# Reading an antibody interface, side chain by side chain

Our target was bacterial molybdopterin-guanine dinucleotide biosynthesis protein A.

Target sequence: MHRDVVQVTTVDGFKLHLRFQDGAEGEVDCSSLLSFKGVFAPLKDPAEFAKVRVNPELGTICWPNGADICPDVLYSRVTGAPLPGTH

Starting antibody Fv, numbered sequentially along each chain: VH: EVQLVQSGAEVKKPGASVKVSCKASGYTFSTGVTHWVRQAPGQGLEWIGGIIIKYDRTKYRQKFQGRVTMTADTSTSTVYMELSSLRSEDTAVYYCARLYLFWSGGQWIFIIDVWGQGTLVTVSS VL: DVQVTQSPSSLSASVGDRVTITCRSSQSIDDSDGYSSLSWYLHKPGKAPQLLIYEISSRASGVPDRFSGSGSGTDFTLTISSLQPEDFATYYCMQRLLRTMTFGQGTKVEIK

In silico complex, binder last:
Amino acid sequence: MHRDVVQVTTVDGFKLHLRFQDGAEGEVDCSSLLSFKGVFAPLKDPAEFAKVRVNPELGTICWPNGADICPDVLYSRVTGAPLPGTH
Amino acid sequence: EVQLVQSGAEVKKPGASVKVSCKASGYTFSTGVTHWVRQAPGQGLEWIGGIIIKYDRTKYRQKFQGRVTMTADTSTSTVYMELSSLRSEDTAVYYCARLYLFWSGGQWIFIIDVWGQGTLVTVSS
Amino acid sequence: DVQVTQSPSSLSASVGDRVTITCRSSQSIDDSDGYSSLSWYLHKPGKAPQLLIYEISSRASGVPDRFSGSGSGTDFTLTISSLQPEDFATYYCMQRLLRTMTFGQGTKVEIK
Repeated sequence: MHRDVVQVTTVDGFKLHLRFQDGAEGEVDCSSLLSFKGVFAPLKDPAEFAKVRVNPELGTICWPNGADICPDVLYSRVTGAPLPGTH
Repeated sequence: EVQLVQSGAEVKKPGASVKVSCKASGYTFSTGVTHWVRQAPGQGLEWIGGIIIKYDRTKYRQKFQGRVTMTADTSTSTVYMELSSLRSEDTAVYYCARLYLFWSGGQWIFIIDVWGQGTLVTVSS
Repeated sequence: DVQVTQSPSSLSASVGDRVTITCRSSQSIDDSDGYSSLSWYLHKPGKAPQLLIYEISSRASGVPDRFSGSGSGTDFTLTISSLQPEDFATYYCMQRLLRTMTFGQGTKVEIK
């Protein structure tokens, strides 16, 4: 399964709509996914959160400060699929 | 100083496997991306695949799918490429190369800036 | 499947000549959701490839001003404004699309 993120759009609050290379898509609520500590702390500001982009080399979403989220975690949240192996 | 140091030359028979190592230094290995590229005699550069080390996620060129495996060992800062079911046309110099990523102009920029010295793999009957 | 074709496959030139190498891709950089990029490499026998140009026109660190890149869409050009003795090598363009890379077949620049 190709679980790369290929599109991200901000939605209401800290929600993101994601599309994956295999055609799966849906929303992830980052307020339930993230604790907003460390590299994620600046993202509590909605203006900074909205700067999210796909990083096509990592196959996932990234923010300008280098914060990213494991694409398999995102895929599992969108589809309900179990996480692969050791992650 | 960023460096990639590869394992030594290999001679293999058709049908065997080869595992080439690429040891990294001078950068944060665990968040890196490593690609493998080969050059057969008289041929151009050919991308084989890459590994996102942080997430242990690989992507291979379709022609190598099923024959190539890339792995990383963060405790030794080493990436491995294993190519199985070797054929004579797999004779080539194999390079590992580091992808460097940076934010600029509202987007992520990537460059392949540092390469290993190359590993000659010879497949002969 | 992205196809990348360079022209010419080889050329002969003298020191001081202006050299132009072209690269054509089957996949437009403009049509790739902005996730594609084009770069140029130099490769000499017995040495690792060396990055010259990234993002179509940006010179890598330490690359002399005589190297320049341009282009858009499917058509890209590497120009060496005044060829030097150390520039005799094989040159490759490479298009990255998402996490895949496609190299051109190479252009060998030889001394006349």

Every structure and every effect on binding came from computational prediction, and none was measured.

## 1. Heavy-chain W103F

We began in CDR-H3, where the predicted effect of heavy-chain W103F on binding was detrimental. The tryptophan had rested against target R53 and P64. With phenylalanine, the complex could not be modelled reliably, so we had no new contacts to explain the setback. The starting design remained the incumbent, our best so far.

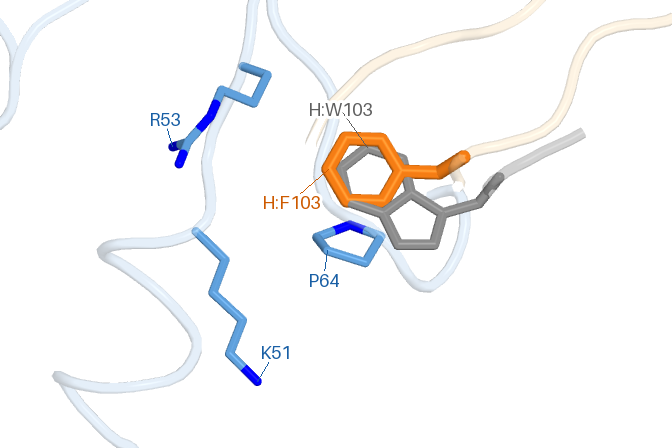
Heavy-chain W103F, with the old side chain in gray, the new one in orange, and target K51, R53 and P64 in blue. Dashes in these pictures mark polar contacts in a single prediction; the text counts only contacts that most of the models share.

## 2. Heavy-chain Y55I

Heavy-chain Y55I, in CDR-H2, was predicted to reduce affinity sharply compared with the incumbent. The tyrosine had hydrogen-bonded to target D68 and lain against D68, C70, P71 and H87. Isoleucine offered neither a ring nor a hydroxyl, but this variant also gave no trustworthy binding geometry, leaving the cause open.

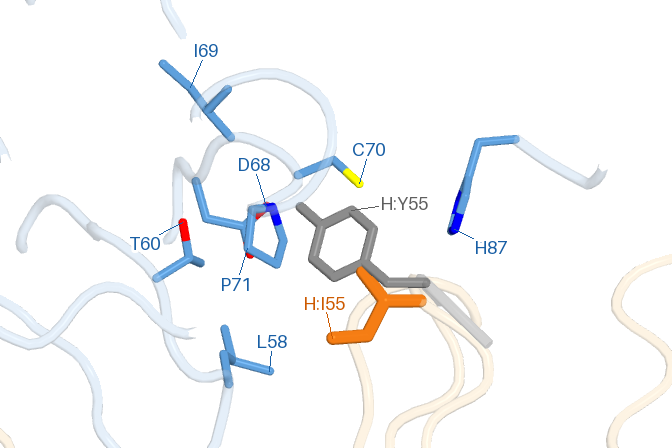
Heavy-chain Y55I near target D68, C70, P71 and H87.

## 3. Heavy-chain F110N

The bottom line on heavy-chain F110N, in CDR-H3, was greatly improved predicted binding. Phenylalanine had made no lasting contact with the target, whereas asparagine hydrogen-bonded to target N55 and packed against E57. A small amide probably suited these polar neighbors better than a bulky hydrophobe did.

The surroundings shifted too. Heavy-chain L101 reached target L58, and heavy-chain W108 reached target P64. Target E57 gave up its contacts with heavy-chain V33 and H35 and gained a salt bridge to light-chain R96. This variant became the incumbent.

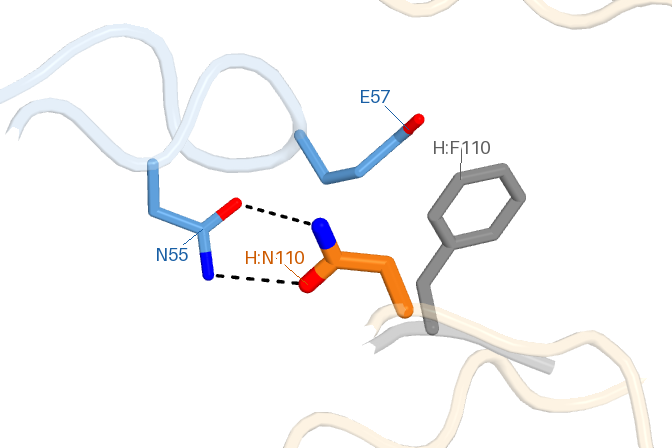
Heavy-chain F110N beside target N55 and E57.

## 4. Light-chain Y35L

Over in CDR-L1, the modelled effect of light-chain Y35L on binding was favorable. Tyrosine had touched target V6, V54 and P56 and hydrogen-bonded to the V6 backbone. Leucine kept only the packing against V6 and P56.

Elsewhere, though, heavy-chain W108 gained a hydrogen bond to the backbone of target C62, and light-chain L98 met target Q21. Perhaps the smaller side chain let the wider interface settle. The substitution was carried forward.

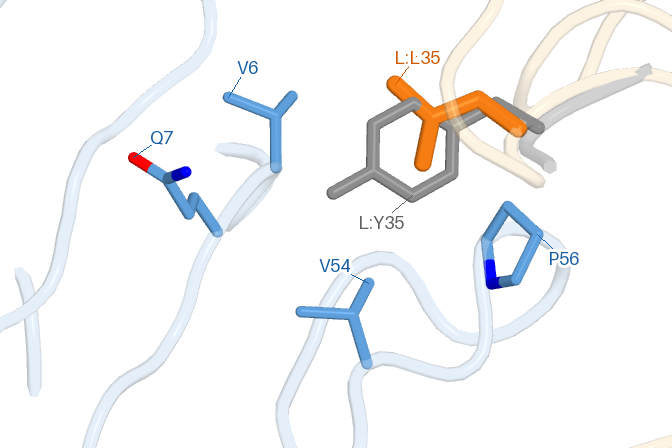
Light-chain Y35L with target V6, Q7, V54 and P56.

## 5. Heavy-chain N110L

Compared with that new incumbent, heavy-chain N110L was predicted to weaken affinity severely. Leucine packed against target P56 and E57 but could not replace the asparagine's hydrogen bond to N55. The bond from heavy-chain W108 to the target C62 backbone also disappeared. Since leucine and asparagine are similar in size, this suggested that the position needed polarity, and that merely being smaller than phenylalanine was not enough. Asparagine stayed.

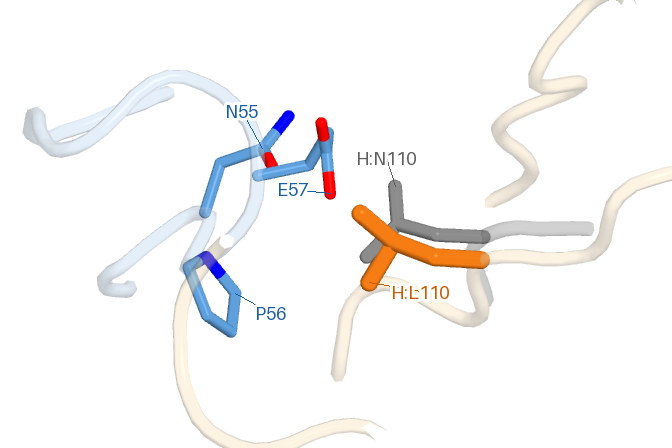
Heavy-chain N110L beside target N55, P56 and E57.

## 6. Heavy-chain Y55L and light-chain D33L

For heavy-chain Y55L together with light-chain D33L, in CDR-L1, the verdict was much poorer predicted binding. Heavy-chain Y55 had packed against target D68, C70 and P71, with hydrogen bonds to D68 and the C70 backbone. Leucine retained just the C70 packing. Light-chain residue 33 only grazed target Q7, before and after.

Losing the tyrosine was the likelier cause, given variant 2, although the pairing prevented a clean attribution. Neither substitution was kept.

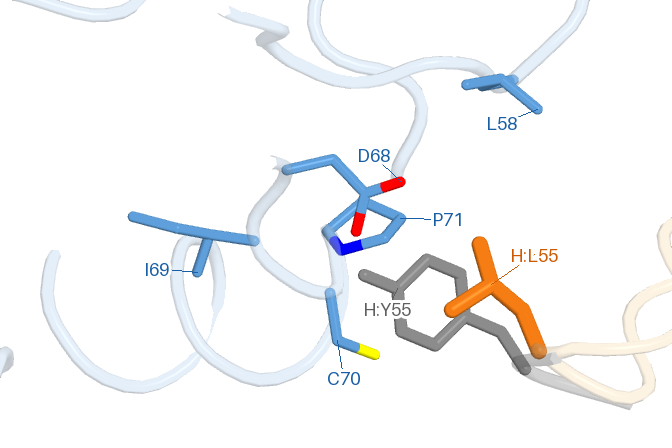
Heavy-chain Y55L near target D68, C70 and P71.

## 7. Heavy-chain W108L

The computed effect of heavy-chain W108L, in CDR-H3, was neutral. Tryptophan had spread across target N55, C62, W63, P64 and G66, while leucine reached only N55 and C62 and lost the backbone hydrogen bond. Meanwhile, heavy-chain W103 picked up target C62 and W63, so a neighbor may have covered the vacated surface. The incumbent stood.

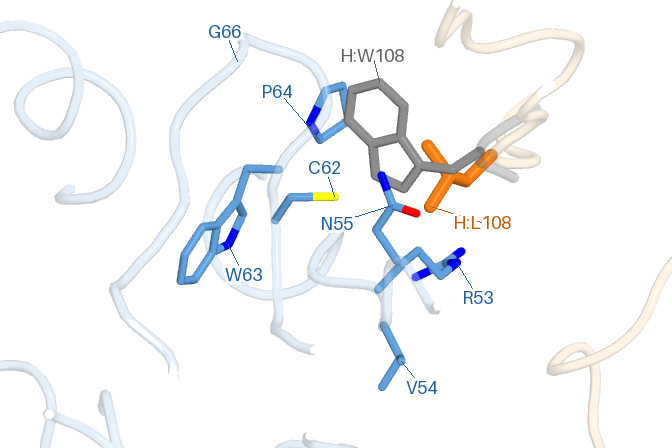
Heavy-chain W108L with target N55, C62, W63, P64 and G66.

## 8. Heavy-chain K54T

Heavy-chain K54T, in CDR-H2, was predicted to leave affinity far below the incumbent's. Lysine had formed a salt bridge with D68 in a target loop, and the short, uncharged threonine found no stable partner. Heavy-chain R57 also lost its salt bridge to target D72. This acidic patch apparently rewarded the reach and positive charge of lysine, which was retained.

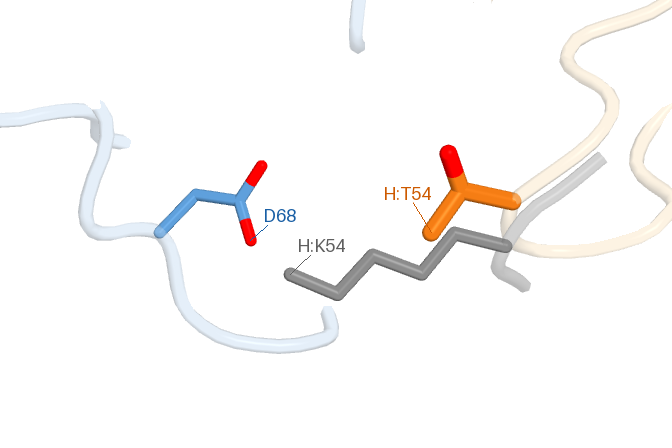
Heavy-chain K54T beside target D68.

## 9. Heavy-chain L99V and light-chain M101R

The bottom line on heavy-chain L99V in CDR-H3, combined with light-chain M101R in CDR-L3, was improved predicted binding. Valine packed against target E57, as leucine had. Arginine formed a salt bridge to that same glutamate, where methionine had made no persistent contact. Heavy-chain V33 and L101 also closed in on target E57, and light-chain R96 met target P56.

Pairing a positive charge with that acid was a plausible explanation, but neither substitution was tested alone, so the credit belonged to the pair. Both entered the incumbent.

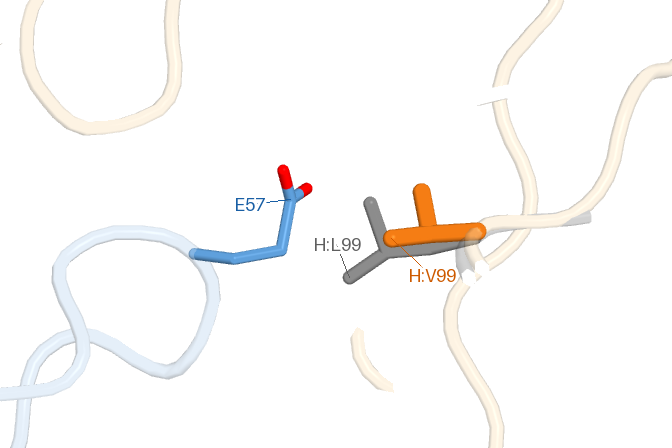
Heavy-chain L99V next to target E57.

## 10. Heavy-chain Y55F

The predicted effect of heavy-chain Y55F on binding was neutral. Phenylalanine gave up the tyrosine's hydrogen bonds and its contact with target D68, yet stayed against C70 and P71 and added T60 and I69. Set beside the isoleucine and leucine variants, this suggested that the flat aromatic ring mattered more than its hydroxyl. The incumbent kept tyrosine.

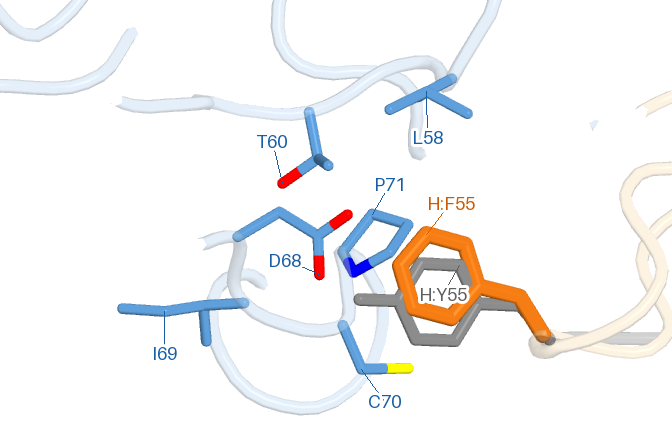
Heavy-chain Y55F among target T60, D68, I69, C70 and P71.

## 11. Light-chain L98Y

Light-chain L98Y, in CDR-L3, was predicted to preserve the incumbent's affinity. Leucine had touched target V6 and Q21, while tyrosine touched only V6. The larger ring found no new partner, and the Q21 contact seemed dispensable. Leucine remained.

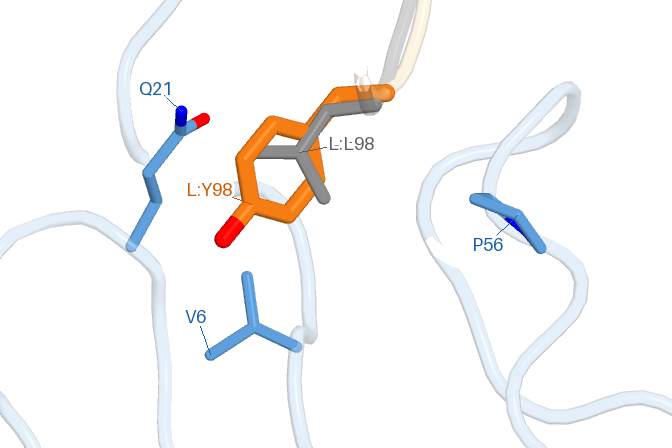
Light-chain L98Y with target V6, Q21 and P56.

## 12. Light-chain S32P

For light-chain S32P, in CDR-L1, the upshot was essentially unchanged predicted binding. Neither serine nor proline engaged the target consistently. Proline restricts the backbone, which might explain why nearby light-chain L35 lost touch with target P56, but that carried no evident cost. The substitution was not adopted.

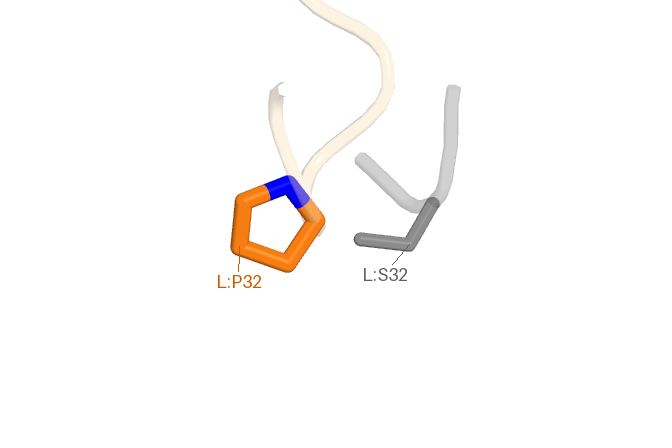
Light-chain S32P, with no target residue close enough to be drawn.

## 13. Heavy-chain W103F

Heavy-chain W103F came up again, now on the current incumbent, and its modelled effect was neutral. Phenylalanine lay against target R53 and P64, just as tryptophan had. The same substitution had hurt the starting design, so the substitutions adopted since then may have made the interface more forgiving. Tryptophan stayed.

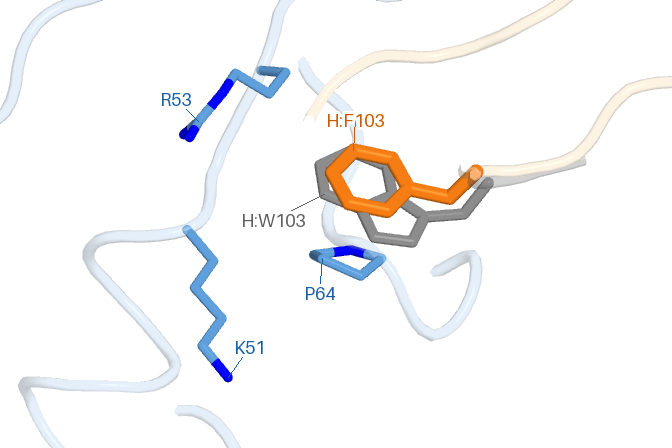
Heavy-chain W103F near target K51, R53 and P64.

## 14. Heavy-chain W103G

Heavy-chain W103G, compared with the incumbent, was predicted to reduce affinity. Without a side chain, the packing against target R53 and P64 vanished. Heavy-chain W108 also lost its hydrogen bond to target C62 and its contact with G66, and light-chain R96 left target P56. The ring probably supported the surrounding interface as well as making its own contacts. Glycine was set aside.

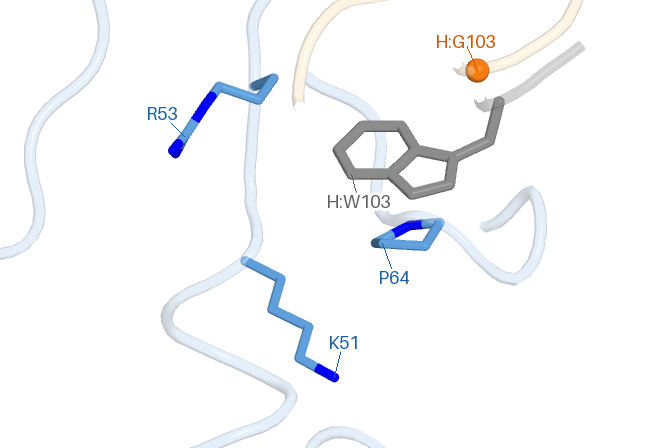
Heavy-chain W103G with target K51, R53 and P64.

## 15. Heavy-chain V99L and N110L

The verdict on heavy-chain V99L with heavy-chain N110L was far poorer predicted binding. The leucine at 99 still touched target E57, while the one at 110 again traded the hydrogen bond to target N55 for packing against P56. Heavy-chain W108 lost its bond to target C62, heavy-chain L101 left target E57, and light-chain R96 left target P56.

Because N110L alone had been so damaging in variant 5, it probably accounted for much of this loss. The incumbent was unchanged.

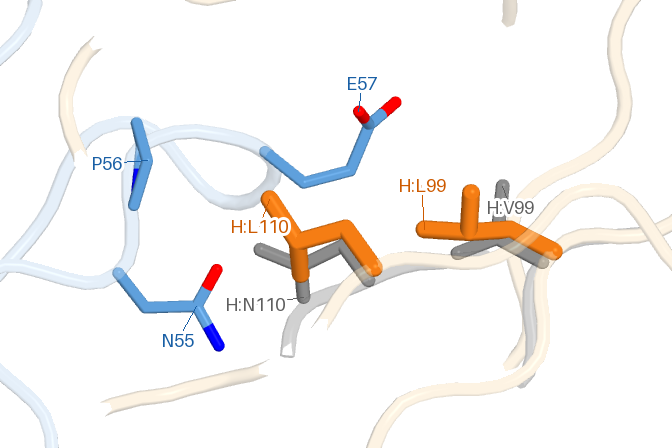
Heavy-chain V99L and N110L beside target N55, P56 and E57.

## 16. Heavy-chain W103Y

The computed effect of heavy-chain W103Y on binding was neutral. Tyrosine kept the tryptophan's contact with target P64 but not with R53. Together with the phenylalanine and glycine results on this incumbent, that pointed to a ring against the proline as the useful feature. Tryptophan again remained.

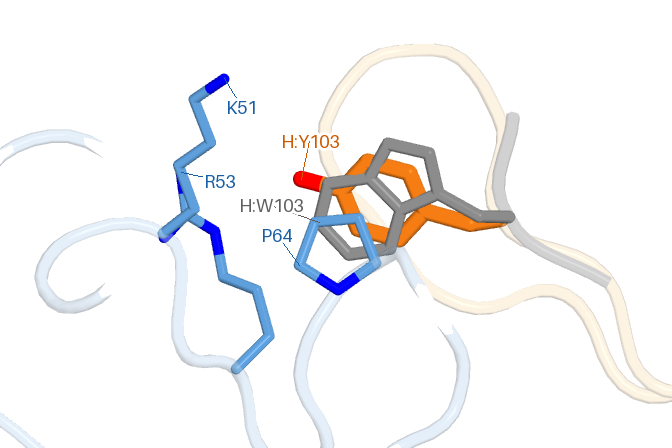
Heavy-chain W103Y near target K51, R53 and P64.

## 17. Heavy-chain R57Q

Heavy-chain R57Q, in CDR-H2, was predicted to preserve affinity relative to the incumbent. Arginine had formed salt bridges with target D4 and D72 and leaned on P71. Glutamine replaced all that with a hydrogen bond to D72. A neutral polar contact apparently sufficed, though the contacts did not explain why the loss cost so little. Arginine was retained.

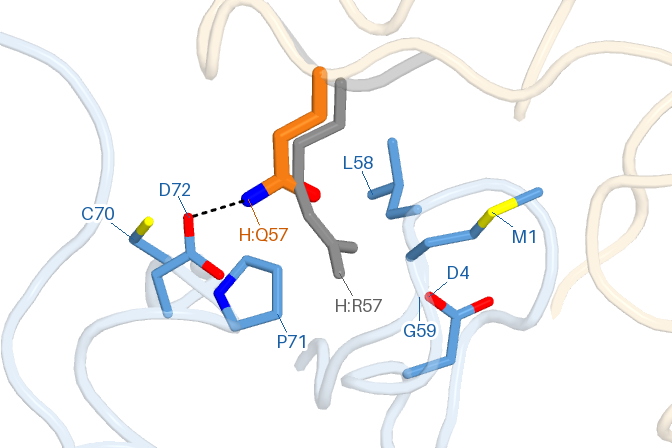
Heavy-chain R57Q with target D4, P71 and D72.

## What the target asked of a binder

The best design overall was variant 9, which carried heavy-chain L99V and F110N and light-chain Y35L and M101R. Its interface was modelled with confidence, and its predicted binding was far better than that of the starting design.

Its sequence was: VH: EVQLVQSGAEVKKPGASVKVSCKASGYTFSTGVTHWVRQAPGQGLEWIGGIIIKYDRTKYRQKFQGRVTMTADTSTSTVYMELSSLRSEDTAVYYCARVYLFWSGGQWINIIDVWGQGTLVTVSS VL: DVQVTQSPSSLSASVGDRVTITCRSSQSIDDSDGLSSLSWYLHKPGKAPQLLIYEISSRASGVPDRFSGSGSGTDFTLTISSLQPEDFATYYCMQRLLRTRTFGQGTKVEIK

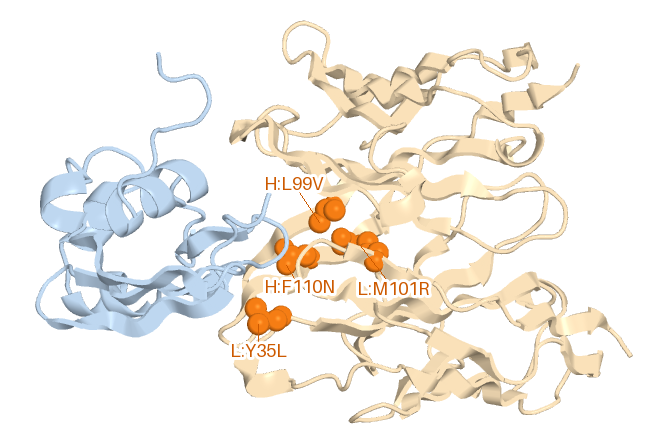
The whole final complex, with the target in pale blue, the binder in pale orange, and side chains that differ from the start as orange spheres.

Around target N55 and E57, the predictions favored polar partners. That meant a small hydrogen-bonding amide at heavy-chain 110 and, as a pair, arginine at light-chain 101 with valine at heavy-chain 99. Beside target P56, they preferred leucine to tyrosine at light-chain 35.

Along target D68 to P71, they favored a long, positive side chain at heavy-chain 54 and an aromatic ring at heavy-chain 55. Against target P64 they favored another ring, at heavy-chain 103, where tryptophan was the safest choice. Heavy-chain 57 and 108 each tolerated a smaller side chain despite their extensive contacts.

The choices to avoid, by these predictions, were all in the heavy chain: a hydrophobe at 110, a short neutral residue at 54, a branched aliphatic residue at 55, and no side chain at all at 103.